Q: The target is a HEAT repeat domain-containing protein from Pseudomonadota: MLVKSAARAHMNRSPVPEPHADFKTLTKVELHGLADELLACDTAAVERCVNFVLADTKGLWHGRARALMCRRLKHCDLGRTHRTALVDCITQRLRLGLFSEQFKDQLRLAMHLDLEKTLLACRQIAQSDKPYVRRYAQWALSLHAPEDMS

The starting design is a 70-residue minibinder: MSELRELIAALESRDFADDRDFDDYLWDSPFPDSAELSSALEEADQRLFEEGEFSGEVQESFIEILRRRL

Where does it sit?

A: On a largely helical target surface, where L31, L60, W61, A65 and L68 lie among basic K28, R64 and R71. The site extends past the F99–Q102 loop to K104, D105 and Y132. All structures and binding outcomes here are computed predictions, not measurements. Each variant is made from and compared with the baseline, the best design so far.

Q: Binder loop residue A17 has no steady contact, and E42 in helix 3 grazes target L60. Does A17E with E42D improve or worsen binding?

A: It worsens predicted binding. E17 finds no partner, D42 still grazes L60, and binder L48 leaves target E101. The cause is unclear.

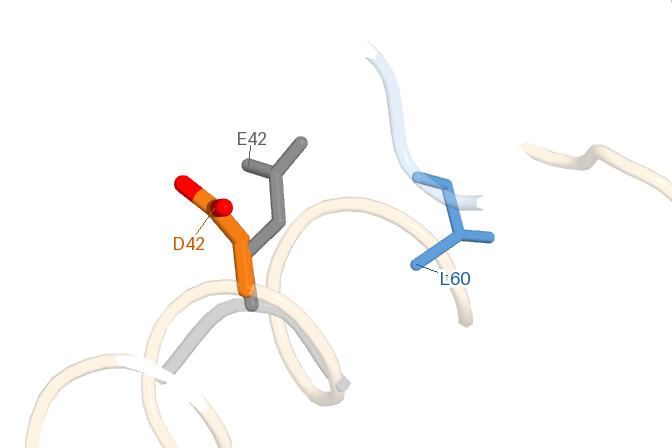
E42D beside target L60, with the old side chain gray, the new one orange and target residues blue. In every panel, a dashed line is a polar contact in that particular model; the discussion ignores those that don't recur across predictions.

Q: Binder D19 pairs with target K104, F31 and D33 hydrogen-bond to K28, D33 also to W61, and L48 touches E101. Do D19G, F31V, D33H and L48F reduce the hold?

A: Yes, the modelled hold is reduced. V31 and H33 lie against target W61, but G19 and F48 lose their partners, and binder L41 leaves W61. The missing salt bridge may contribute, though no substitution is isolated.

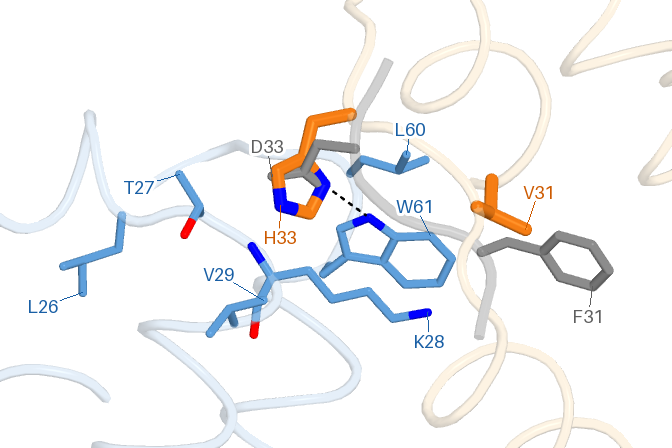
D33H and F31V, with target residues including K28, L60 and W61.

Q: In binder helix 2, R20 pairs with target D105, touches R71 and lies near R108. True or false: R20E changes binding very little.

A: False; predicted binding deteriorates. E20 and binder D19 gain salt bridges to target R108, but E20 now faces acidic D105, and that repulsion may outweigh the gains.

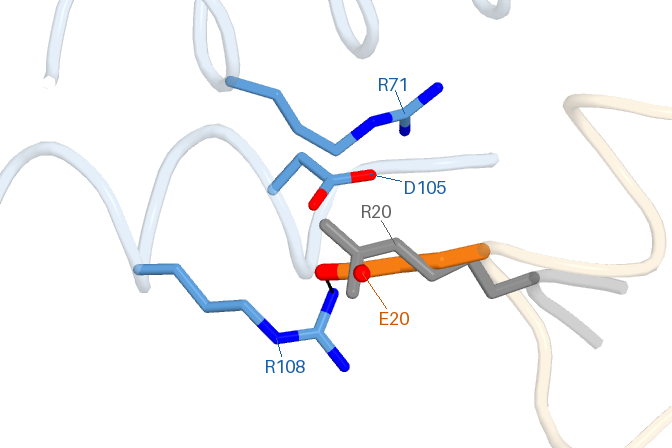
R20E among target R71, D105 and R108.

Q: I'm thinking about E42Y, where the glutamate only brushes target L60. Worth it?

A: Not for binding; no real change is expected. Tyrosine also just brushes L60, so its ring apparently finds little to cover.

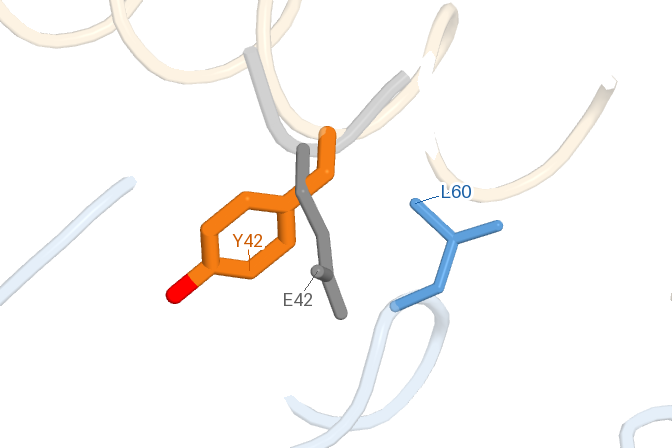
E42Y next to target L60.

Q: Binder D19, D23 and D24 pair with target K104, R64 and R71 respectively, while loop residue G52 skims E101 and R135. Do D19E, D23I, D24G and G52Y improve affinity?

A: No, predicted affinity drops sharply, and no reliable pose emerges. Removing two acids that face arginines is a plausible cause.

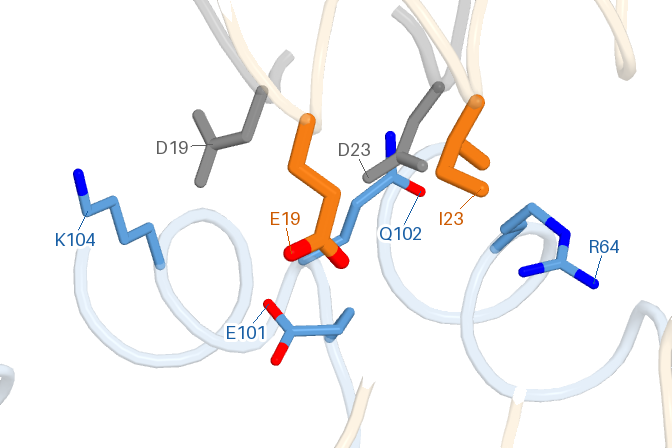
D23I and D19E with target R64, E101, Q102 and K104.

Q: W27, in binder helix 2, nestles among target L31, H32, W61, R64, A65 and L68. Does W27V improve or worsen binding?

A: It greatly worsens predicted binding, leaving the binder's placement uncertain. Valine is probably too small to fill this pocket.

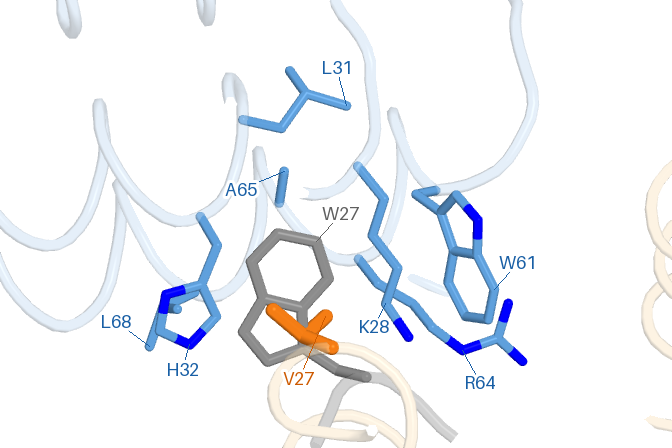
W27V amid target K28, L31, H32, W61, R64, A65 and L68.

Q: Binder D23 pairs with target R64 and touches Q102; G52 skims E101 and R135. Do D23Y and G52E loosen the hold?

A: Yes, the computed hold is far weaker, with no dependable pose. A bulky, neutral tyrosine cannot keep the salt bridge, although G52E may share the blame.

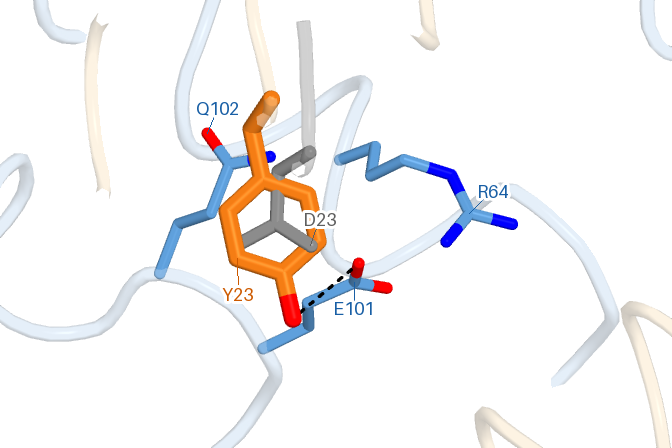
D23Y with target R64, E101 and Q102.

Q: Binder D19 pairs with target K104, W27 fills the pocket, L41 touches L60 and W61, and F49 covers F99–E101 and Y132. True or false: D19N, W27A, L41I and F49I together change little.

A: False; predicted binding deteriorates severely, and the pose is unresolved. Emptying the pocket could suffice, judging by W27V, but the other substitutions may contribute.

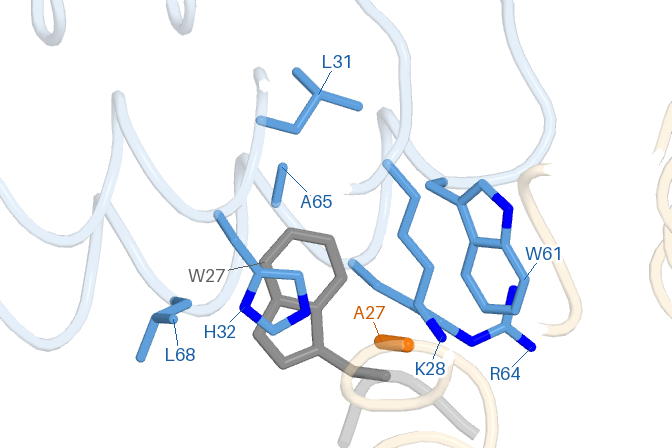
W27A, with the variant laid onto the baseline's pose, near target residues including L31, W61 and L68.

Q: Binder L26 rests against target W61 and R64, and L48 against E101. Is L26F with L48F worth it?

A: Probably not; binding is predicted to fall. F26 keeps W61 but loses R64, and F48 hardly reaches E101. One or both rings may fit less well than leucine.

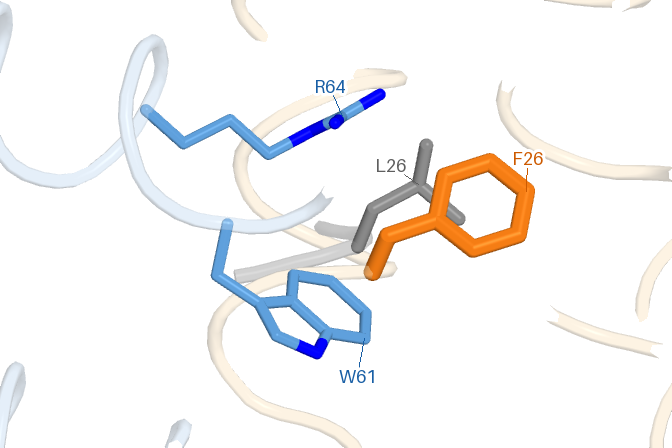
L26F beside target W61 and R64.

Q: Binder loop residue S29 hydrogen-bonds to target K28 through both backbone and side chain. Does S29A improve affinity?

A: No, predicted affinity is steady. Alanine keeps the backbone bond, suggesting the hydroxyl is dispensable. Nearby, binder F31 gains contact with target W61, while binder D33 loses its bond to K28.

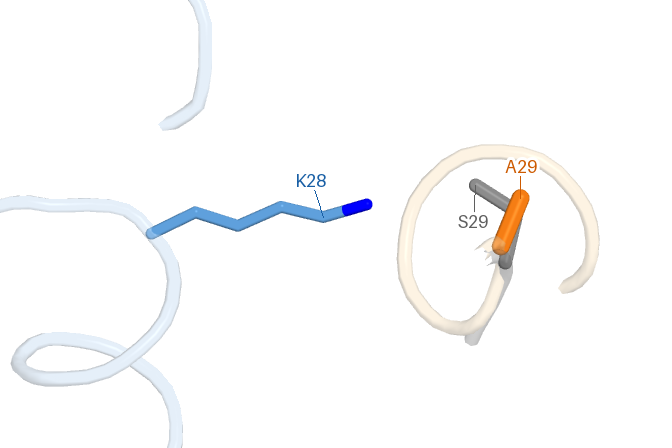
S29A next to target K28.

Q: Back to binder E42, at the fringe of target L60. Does E42D alone improve or worsen binding?

A: It worsens predicted binding, which the unchanged contacts don't explain. Aspartate's weaker preference for helices might matter, both here and when combined with A17E.

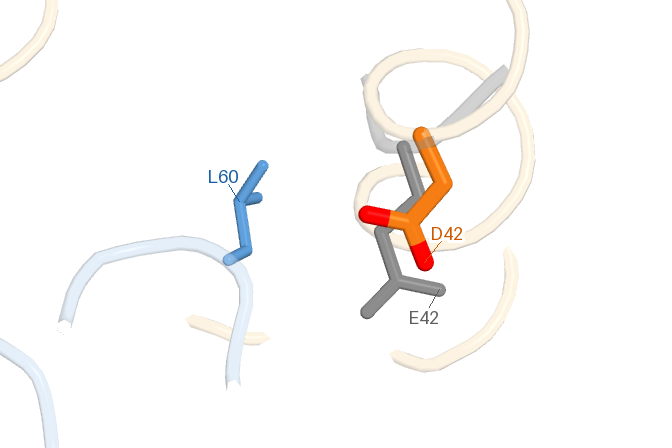
E42D with target L60.

Q: Binder D28, in helix 2, grazes target H32, as E42 does L60. Do D28R and E42N reduce the hold?

A: No, the modelled hold is about the same. R28 brushes target K28 and N42 brushes L60, so both seem peripheral. Asparagine is also a modest helix former, which weakens that explanation for E42D.

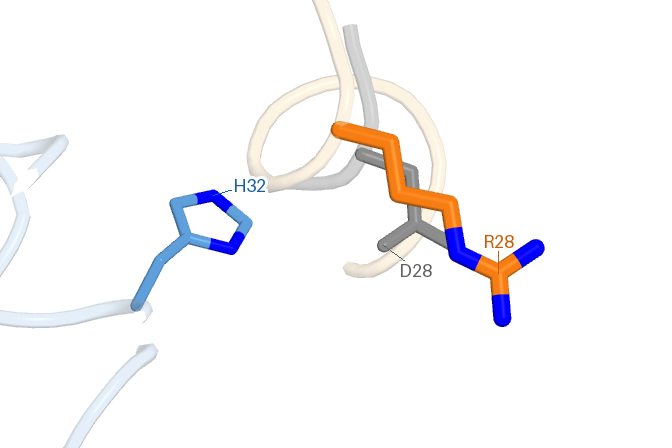
D28R near target H32.

Q: Binder D23 pairs with target R64, W27 occupies the pocket, D33 bonds to K28 and W61, and G52 skims E101 and R135. True or false: D23L, W27Q, D33F and G52E make little difference.

A: False; predicted binding is far poorer, without a trustworthy pose. Losing both the salt bridge and the pocket's ring is a likely reason, though the effects can't be separated.

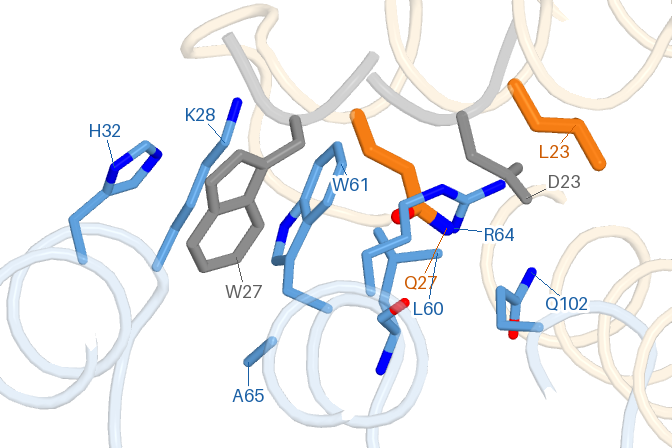
W27Q and D23L, with the variant laid onto the baseline's pose, near target residues including H32, W61, R64 and Q102.

Q: Besides filling the pocket, binder W27 makes backbone hydrogen bonds to target K28 and H32. Is W27F worth it?

A: Probably, yes. A gain in binding is predicted, and this becomes the baseline. F27 keeps those contacts and also leans on K28. Binder D28 now bonds to target H32, and binder F49 reaches target Y136. The smaller ring may fill the pocket while letting the binder settle better.

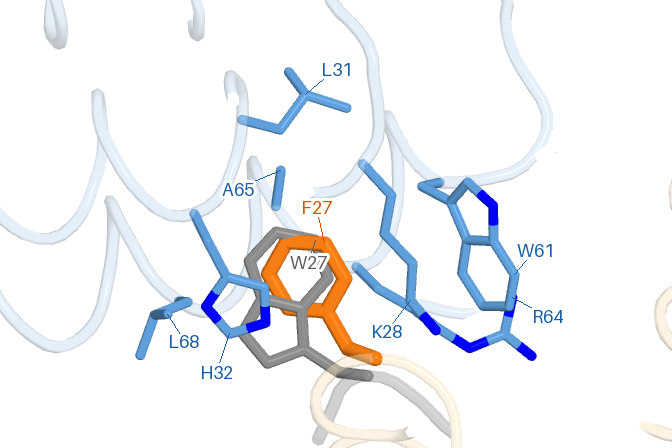
W27F amid target K28, L31, H32, W61, R64, A65 and L68.

Q: Binder R20 and D23 pair with target D105 and R64, F31's backbone bonds to K28, and F49 covers F99–E101, Y132 and Y136. Do R20K, D23Q, F31W and F49L improve affinity?

A: No, computed affinity drops steeply. W31 adds contact with target W61, and L49 a backbone bond to R135. However, Q23 only hydrogen-bonds to R64, and the salt bridges to target D105 and K104 also vanish. The lost charge pairing probably dominates.

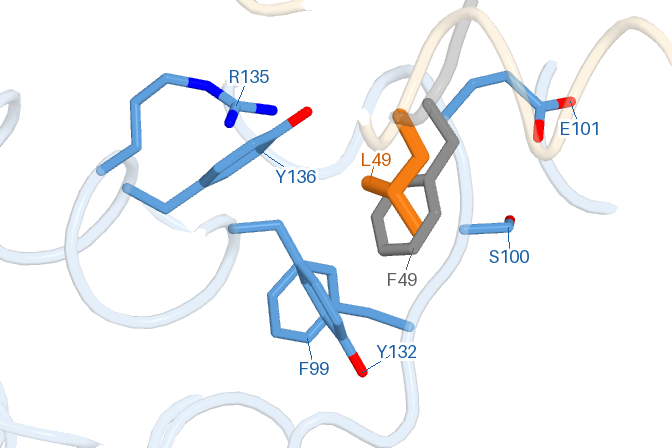
F49L with target F99, S100, E101, Y132, R135 and Y136.

Q: Binder P32 and L48 currently lack steady contacts, L41 touches target L60 and W61, and F49 covers that same loop and tyrosine pair. Do P32G, L41F, L48I and F49L improve or worsen binding?

A: They improve predicted binding, and all four enter the baseline. G32 grazes target L60 and W61, F41 lies against both, and I48 has no steady partner. L49 keeps its predecessor's contacts and adds a backbone bond to target R135. A more flexible loop or better hydrophobic fit could help, but no substitution can be credited alone.

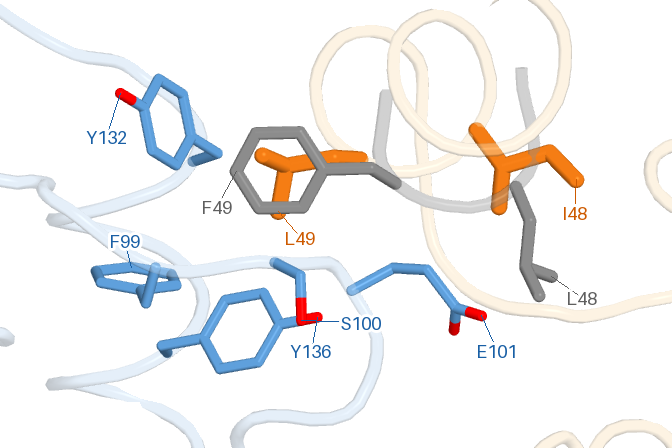
F49L and L48I with target F99, S100, E101, Y132 and Y136.

Q: Binder F27 sits in the pocket, G32 and L49 make the contacts just described, and S34 has no steady partner. Do F27W, G32P, S34D and L49F reduce the hold?

A: Yes, the predicted hold is greatly reduced. W27 gains a hydrogen bond to target H32 but stops leaning on K28. F49 loses target E101, R135 and Y136, while P32 and D34 touch nothing steadily. Undoing the earlier fit probably hurts, though S34D may too.

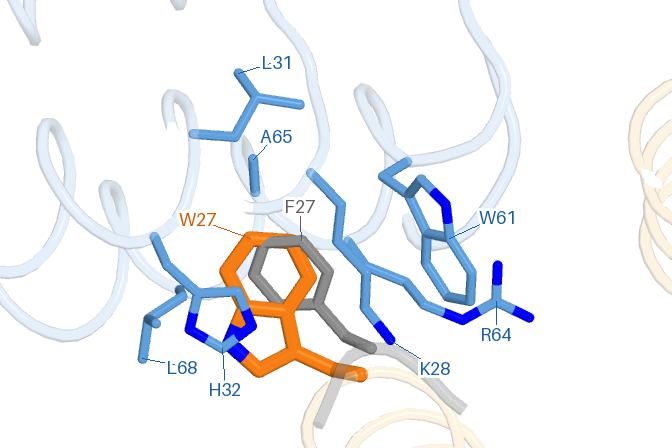
F27W amid target K28, L31, H32, W61, R64, A65 and L68.

Q: Binder D19 pairs with target K104 but lies near acidic E101, and S39 in helix 3 has no steady contact. Do D19E and S39A improve affinity?

A: Yes, predicted affinity improves, and both are kept. The longer E19 retains the salt bridge without sitting close to E101, which may ease repulsion. A39 stays off the interface but might stabilize its helix. Either could be responsible.

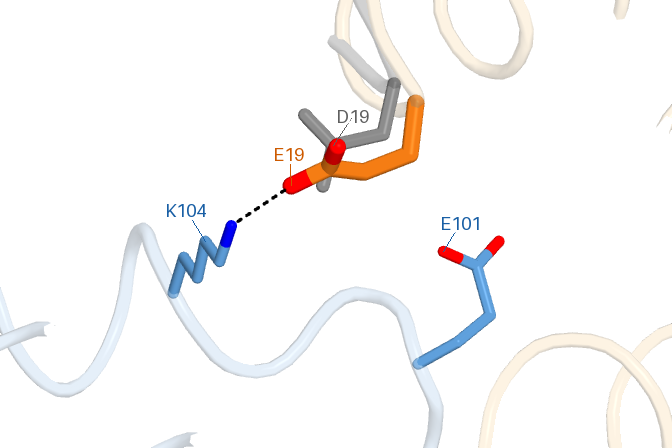
D19E with target E101 and K104.

Q: Which design is best overall?

A: That last variant, carrying D19E, W27F, P32G, S39A, L41F, L48I and F49L. It is predicted to bind far better than the start, with a confidently modelled interface: MSELRELIAALESRDFADERDFDDYLFDSPFGDSAELSAAFEEADQRILEEGEFSGEVQESFIEILRRRL

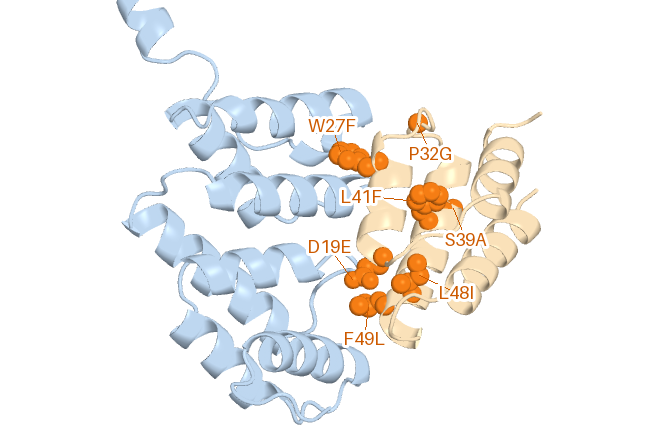
The whole final complex, with the target pale blue, the binder pale orange and side chains that differ from the start as orange spheres.

Q: What does this target want from a binder?

A: The predictions favor an aromatic ring at binder position 27, phenylalanine over tryptophan, in the pocket by target L31, W61 and L68. Hydrophobic support comes from binder L26 and F41 against target W61, and binder L49 against target F99, Y132 and Y136, though these positions change only in combinations. The binder's backbone from 26 to 31 supplies hydrogen bonds to target K28.

Around that core, they favor matched charges: binder E19 with target K104, D23 and D45 with R64, D24 with R71, and R20 with D105. Binder positions 28 and 29 look more tolerant. The things to avoid in the binder are a small or polar residue at 27, glutamate at 20, aspartate at 42 and, judging from combined substitutions, losing the acid at 23.